# Reshaping a nanobody against a DUF2513 domain

The surface this nanobody covers has an acidic loop, a hydrophobic patch of leucine and isoleucine, and a pair of lysines. It belongs to a DUF2513 domain-containing protein from Ignavibacteriota.

Target sequence: MKRDYDLIRFILIDVEADVDEWSDAVNQQAKAEYDVINGHVELLVDHGELKYPTDNKGQYDVLIDGTWIPSLCKLTMEGHDLLGNIRNPSIFKKIKQKVENIGGQVSLEIFKTVAAETFKSAVGIS

Starting nanobody: QVQLQESGGGLVQAGGSLRLSCAVSGITVSTYVMYWYRQAPGKQRELVAIILKKGSTKYADSAKGRFTISRDNTKNTVYLQMDNLKPEDTAVYYCNAATPDGSYWGQGTQVTVSS

Modelled complex:
């Protein structure tokens, strides 16, 4: 799955807001393709930015059609830290440009590193 | 202590109606995703209806147009209104409250629909 860091930003914002349904920003970015949304949510849960309940078999408690419910997502400390670094649109634009200069498709770990460094530089922390 | 207590089940003729209640204590229902599930003998537990924290609802295909989930926050109670009941609706119905950290289950209430 190709990673869409705009979509990741919108998903984190929606989870922080505890929405019942994914926002227009999420749906518009994913072109209302639920497999794209669901794949990005699963990525974030697997990597530890989000938490989601599991059933008694240890599988994610998603709907039968594979739908992840936004209000069952919770930002972890790692998720809050990432969102804090990418929330500001001007800083996020700089982060995306740096990622594009590396080749455009970086791991989430590299993206988080670039985001943290760019945020620190933008707010004058060195 | 968190407790979910289902009631309102029973025997009903096909085409009839029942209203299930899930009385909840120890948590506030509006801060949880609330579910109704059912399980017929020899079958897997299946989702029937969902009411989300802000009141949005979702239904399994088998329930759409016949069943209505609702919530009364002042009574801390979730309901399932079941209309036009069919013999295939015969099952034990369970209430469930979910959070990112886990879930709570009721003991179930039997619904039997005779033809």
């Amino acid at each position: 799955m190709k990673r869409d860091y705009d979509l990741i930003r919108f998903i984190l914002i929606d989870v922080e807001a505890d929405v019942d349904e994914w926002s227009d920003a999420v749906n518009q970015q994913a072109k209302a393709e639920y497999d794209v949304i669901n794949g990005h949510v699963e990525l974030l849960v697997d990597h530890g930015e989000l938490k989601y309940p599991t059933d008694n078999k240890g599988q994610y408690d998603v709907l039968i059609d594979g739908t992840w419910i936004p209000s069952l997502c919770k930002l972890t400390m790692e998720g809050h830290d990432l969102l804090g670094n990418i929330r500001n649109p001007s800083i996020f634009k700089k982060i995306k440009q740096k990622v594009e200069n590396i080749g455009g498709q970086v791991s989430l770990e590299i993206f988080k590193t670039v985001a943290a460094e760019t945020f620190k530089s933008a707010v004058g922390i060195s | 202590q968190v407790q979910l207590q289902e009631s309102g089940g029973g025997l009903v003729q096909a085409g009839g109606s029942l209203r299930l209640s899930c009385a909840v204590s120890g948590i506030t229902v509006s801060t949880y995703v609330m579910y109704w599930y059912r399980q017929a003998p020899g079958k897997q537990r299946e989702l029937v209806a969902i009411i989300l924290k802000k009141g949005s609802t979702k239904y399994a295909d088998s329930a759409k147009g016949r069943f209505t989930i609702s919530r009364d926050n002042t009574k801390n109670t979730v309901y399932l209104q079941m209309d036009n009941l069919k013999p295939e609706d015969t099952a034990v119905y369970y209430c469930n409250a979910a959070t990112p950290d886990g879930s709570y289950w009721g003991q179930g209430t039997q619904v039997t629909v005779s033809s």

Residues are numbered sequentially along each chain, not by an antibody scheme. Every structure and outcome here was computed, and none was measured.

In the starting model, the binder's CDR2 gripped the target's acidic loop around Asp20, CDR1 met target Leu72, and CDR3 reached target Lys51 and Lys74. Each step mutated the parent, meaning the best design up to that point.

## Step 1

Binder Lys54 went to Ser, Gly55 to Leu and Asp101 to Glu. Lys54 and Gly55 had made backbone hydrogen bonds to target Asp20, while Asp101 formed salt bridges with target Lys51 and Lys74.

The trio was predicted to destabilize the complex severely, and no reliable binding geometry emerged. Losing glycine may have strained the CDR2 turn, but the mutations could not be judged separately.

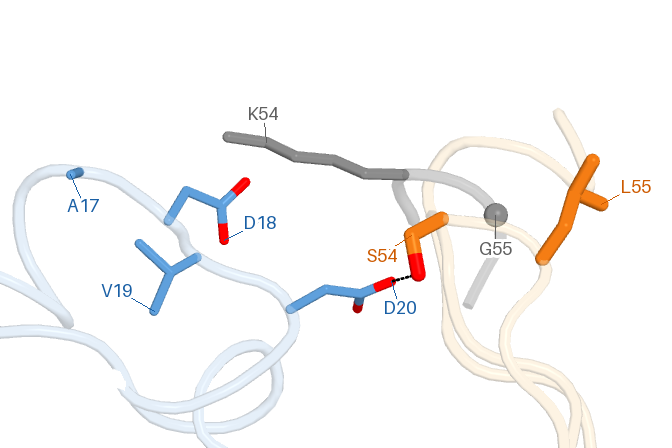
Lys54 to Ser and Gly55 to Leu near target Asp18 and Asp20, with old side chains gray, new ones orange and target residues blue. Throughout, dashed lines are the polar contacts of just the one model drawn; some don't hold up in repeat predictions, and the text doesn't count them.

## Step 2

Binder Ser56, which hydrogen-bonded to target Asp20 through both backbone and side chain, became Leu.

This scored far below the parent, and the nanobody could not be placed with confidence. Leucine was probably too bulky for a spot so close to the aspartate.

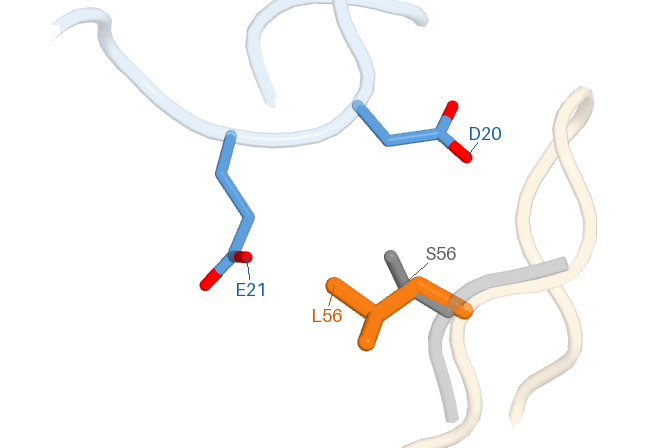
Ser56 to Leu beside target Asp20 and Glu21.

## Step 3

Next came binder Leu52 to Asn. The leucine had rested against target Asp20 and Ile69.

The mutation was computed to be strongly unfavorable and left the binding mode uncertain. A polar amide likely made a poor cover for the hydrophobic Ile69.

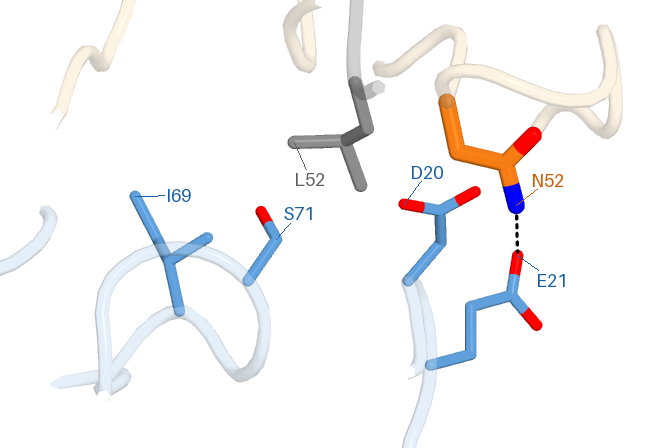
Leu52 to Asn near target Asp20 and Ile69.

## Step 4

Binder Lys53 went to Tyr and Ala98 to Met. Lys53 had a salt bridge to target Asp18 and hydrogen bonds to Asp20 and the Ser71 backbone; Ala98 only grazed target Leu72.

The pair scored far below the parent, with no dependable docked structure. Tyrosine could not replace the lysine's charge, a plausible cause, though methionine may also have crowded the interface.

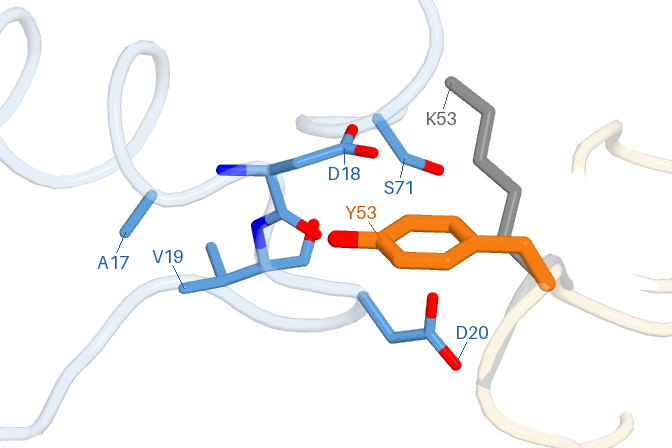
Lys53 to Tyr, laid onto the parent's pose, near target Asp18, Asp20 and Ser71.

## Step 5

Binder Ala98, with its marginal contact to target Leu72, became Thr.

This was predicted to stabilize the complex substantially, and the variant became the parent. Thr98 now pressed against target Pro53, as did binder Pro100. The small branched side chain seemed to fill a gap that alanine had left.

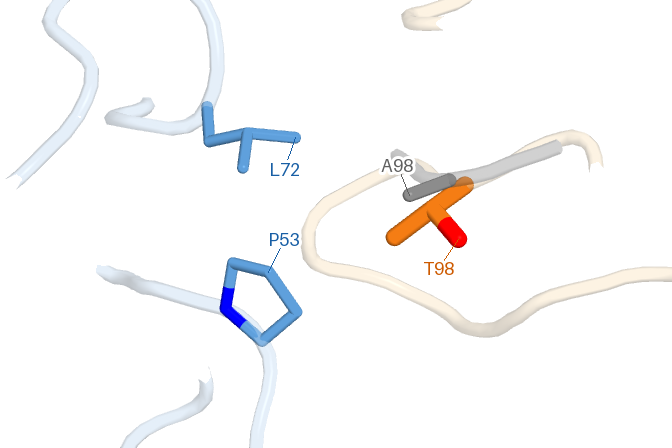
Ala98 to Thr beside target Pro53 and Leu72.

## Step 6

Binder Val33 in CDR1, which sat against target Leu72, became Ile.

The variant scored far below the parent. Ile33 kept Leu72 and added target Ser71, but binder Pro100 lost its contacts with target Lys51 and Pro53. The extra carbon may have acted as a wedge, shifting CDR3 away.

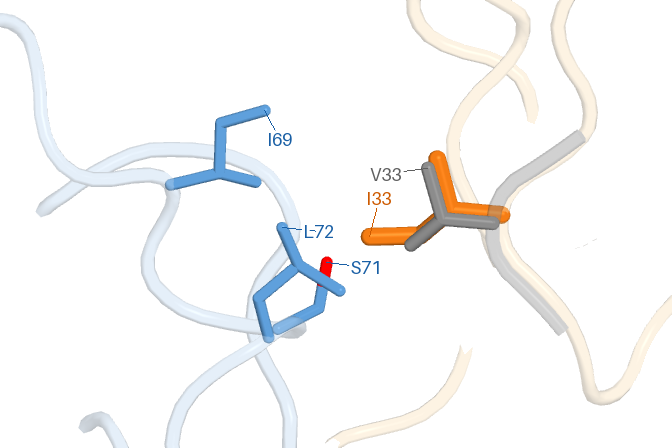
Val33 to Ile near target Ser71 and Leu72.

## Step 7

Binder Val33 went to Gln, Leu52 to His and Ser56 to Lys. Val33 had touched target Leu72, Leu52 had covered Asp20 and Ile69, and Ser56 had hydrogen-bonded to Asp20.

The combination was computed to be highly unfavorable, and its placement was unreliable. Polar groups at hydrophobic contacts and a long side chain at 56 could each have contributed.

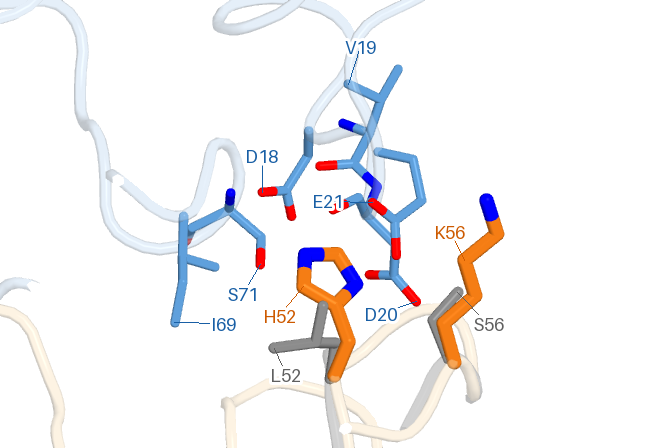
Leu52 to His and Ser56 to Lys, laid onto the parent's pose, near target Asp20, Glu21 and Ile69.

## Step 8

Binder Tyr35, lightly touching target Ile69 and Leu72, became Phe.

This scored above the parent and replaced it. Phe35 only brushed Leu72, so the contacts did not explain the gain. Perhaps removing a hydroxyl suited these nonpolar surroundings.

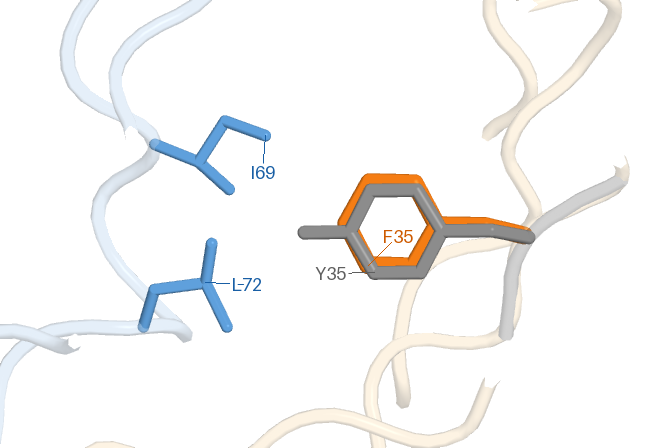
Tyr35 to Phe near target Ile69 and Leu72.

## Step 9

Binder Lys53 went to His, Lys54 to Trp and Thr98 to Trp. The lysines had bonded to the target's acidic loop, including Lys53's salt bridge to Asp18, while Thr98 lay against target Pro53 and Leu72.

Together they were predicted to destabilize the complex greatly, and no convincing arrangement was found. Lost positive charge and added bulk were both plausible causes.

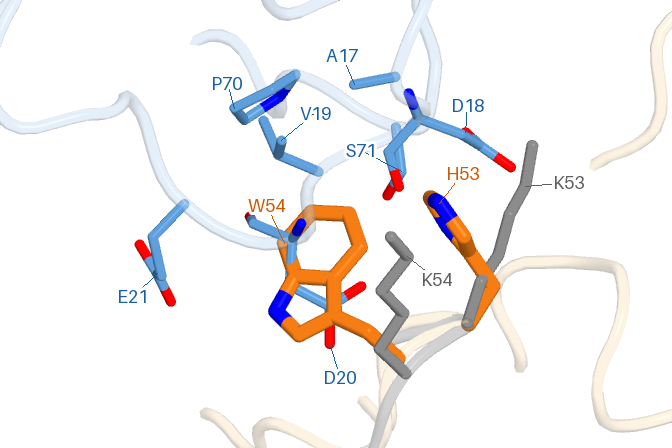
Lys53 to His and Lys54 to Trp, laid onto the parent's pose, near target Ala17, Asp18 and Asp20.

## Step 10

Binder Lys53 went to Phe, Lys54 to Arg and Ser56 to Tyr. All had hydrogen-bonded to target Asp20, with Lys53 also reaching Asp18 and Ser71, and Lys54 the Ala17 backbone.

The variant scored far below the parent and had no well-defined docking. Arginine preserved the charge at 54, so suspicion fell more on the rings at 53 and 56, though neither was tested alone.

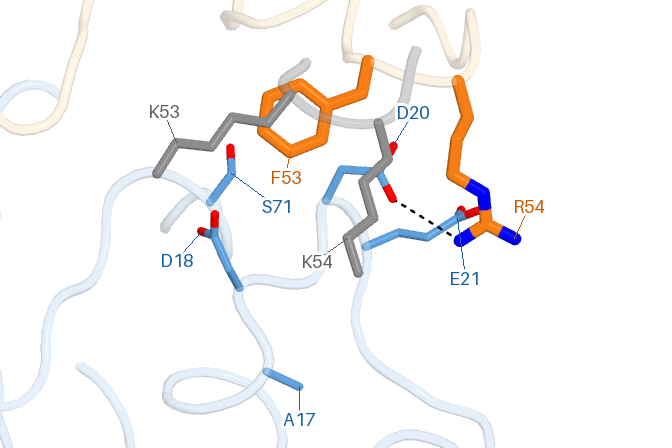
Lys53 to Phe and Lys54 to Arg near target Ala17, Asp18, Asp20 and Ser71.

## Step 11

Binder Asp101, salt-bridged to target Lys51 and Lys74, became Leu.

This was computed to be unfavorable. Leu101 leaned on Lys51, but nonpolar contact apparently did not repay the loss of charge pairing with both lysines.

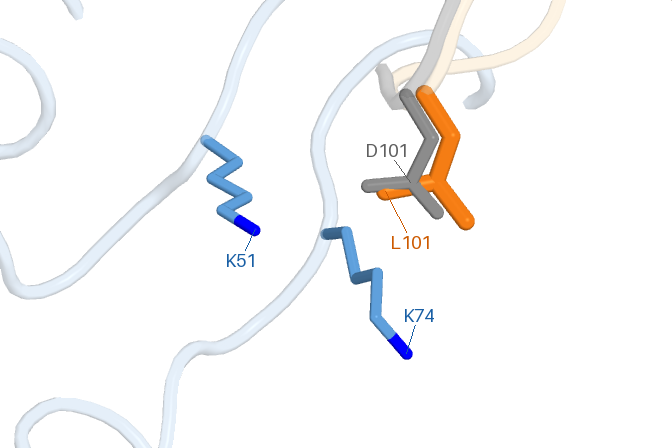
Asp101 to Leu near target Lys51 and Lys74.

## Step 12

Binder Leu52 went to Phe, Ser56 to Ala and Thr99 to Asn. Leu52 had covered target Asp20 and Ile69, Ser56 had bonded to Asp20, and Thr99 had skimmed Pro53 and Leu72.

The set was predicted to stabilize the complex, and all were carried forward. Phe52 and Asn99 kept their predecessors' partners, and Ala56 retained the backbone bond to Asp20. Salt bridges from binder Lys58 to target Glu21 and from binder Asp101 to target Lys74 disappeared, as did binder Pro100's contact with target Lys51.

Phenylalanine may have covered Ile69 better, but no mutation could be credited alone. Serine's hydroxyl was dispensable here, which supported size as the problem in step 2.

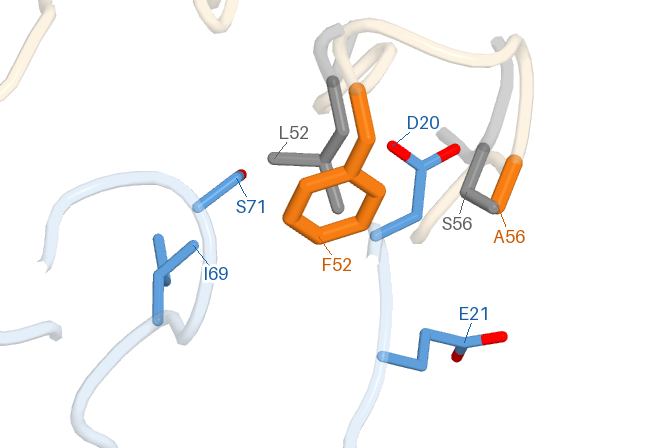
Leu52 to Phe and Ser56 to Ala near target Asp20, Glu21 and Ile69.

## Step 13

Binder Asp101, now paired only with target Lys51, became Ile.

The mutation was computed to be about neutral, and the parent kept Asp. Ile101 made only glancing contact with Lys51. With the Lys74 bridge already gone, the aspartate may have mattered less than in step 11, although the replacement also differed.

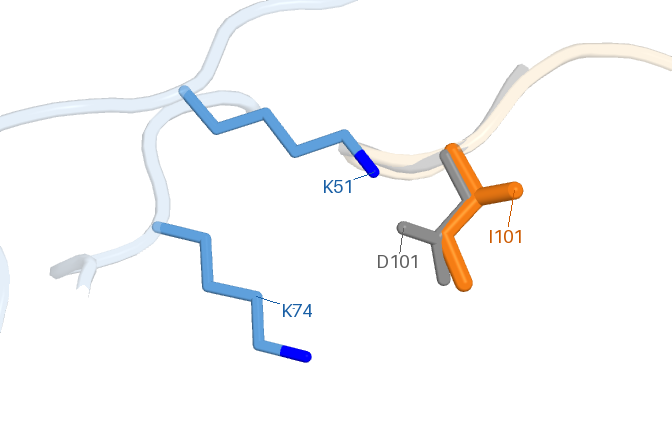
Asp101 to Ile near target Lys51 and Lys74.

## Step 14

Binder Phe52, lying against target Asp20 and Ile69, became Trp.

This scored below the parent. Trp52 kept those contacts and added hydrogen bonds to target Ser71 and the Asp20 backbone. However, binder Lys53 and Lys54 lost their backbone bonds to Asp20, and Lys53 no longer nestled against Ser71. The larger ring probably pushed its neighbors out of position.

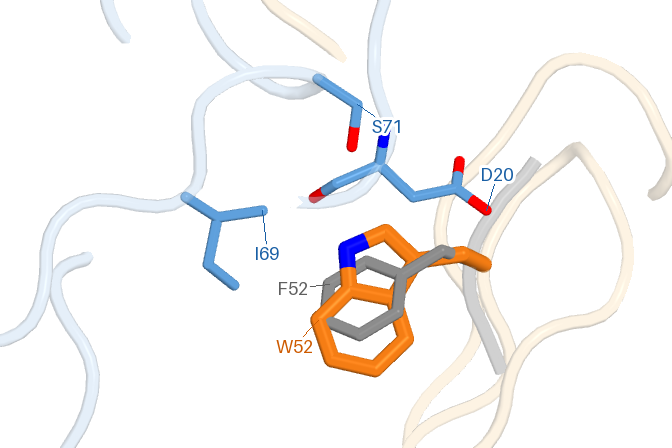
Phe52 to Trp near target Asp20, Ile69 and Ser71.

## Step 15

Binder Thr57 went to Ile and Ser103 to Ala. Neither had maintained contact with the target.

The pair was computed to be favorable, and both were kept. Ile57 still had no lasting partner, and Ala103 just reached target Asp61. These contacts did not account for the gain, and the mutations were not separated.

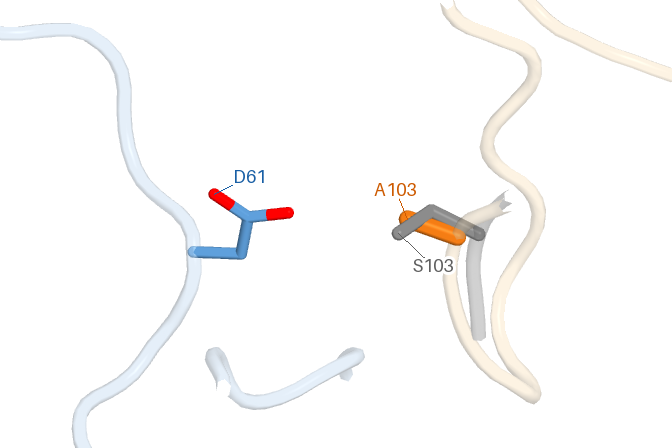
Ser103 to Ala near target Asp61.

## What this target asks of a binder

The best design came from step 15. It scored far above the start, with a confidently predicted interface, and carried Tyr35 to Phe, Leu52 to Phe, Ser56 to Ala, Thr57 to Ile, Ala98 to Thr, Thr99 to Asn and Ser103 to Ala.

Final nanobody: QVQLQESGGGLVQAGGSLRLSCAVSGITVSTYVMFWYRQAPGKQRELVAIIFKKGAIKYADSAKGRFTISRDNTKNTVYLQMDNLKPEDTAVYYCNATNPDGAYWGQGTQVTVSS

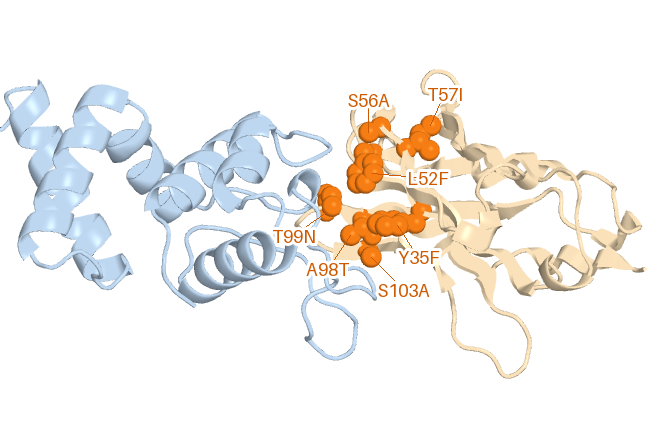
The final complex, with the target pale blue, the binder pale orange and side chains that differ from the start as orange spheres.

The predictions favored a CDR2 turn whose backbone, from binder Lys53 through Ala56, hydrogen-bonded to target Asp20, with Lys53 also pairing with target Asp18. Position 56 suited a small side chain, Ser or Ala. Every variant replacing Lys53, Lys54 or Gly55 scored far below its parent, though always with other mutations present.

On the hydrophobic patch, the models preferred closely fitted nonpolar groups: binder Val33 on target Leu72, Ile50 on Leu63, and Phe35 with Phe52 on Ile69. In CDR3 they favored Thr98 against target Pro53 and Leu72, with Pro100 alongside. Asp101 seemed most useful when it reached both target lysines.

The predictions argued against a polar residue at binder position 52 and against excess bulk at 33, 52 or 56. Ile33 and Trp52 each gained contacts, yet were predicted to destabilize the complex, probably because they displaced contacts that mattered more.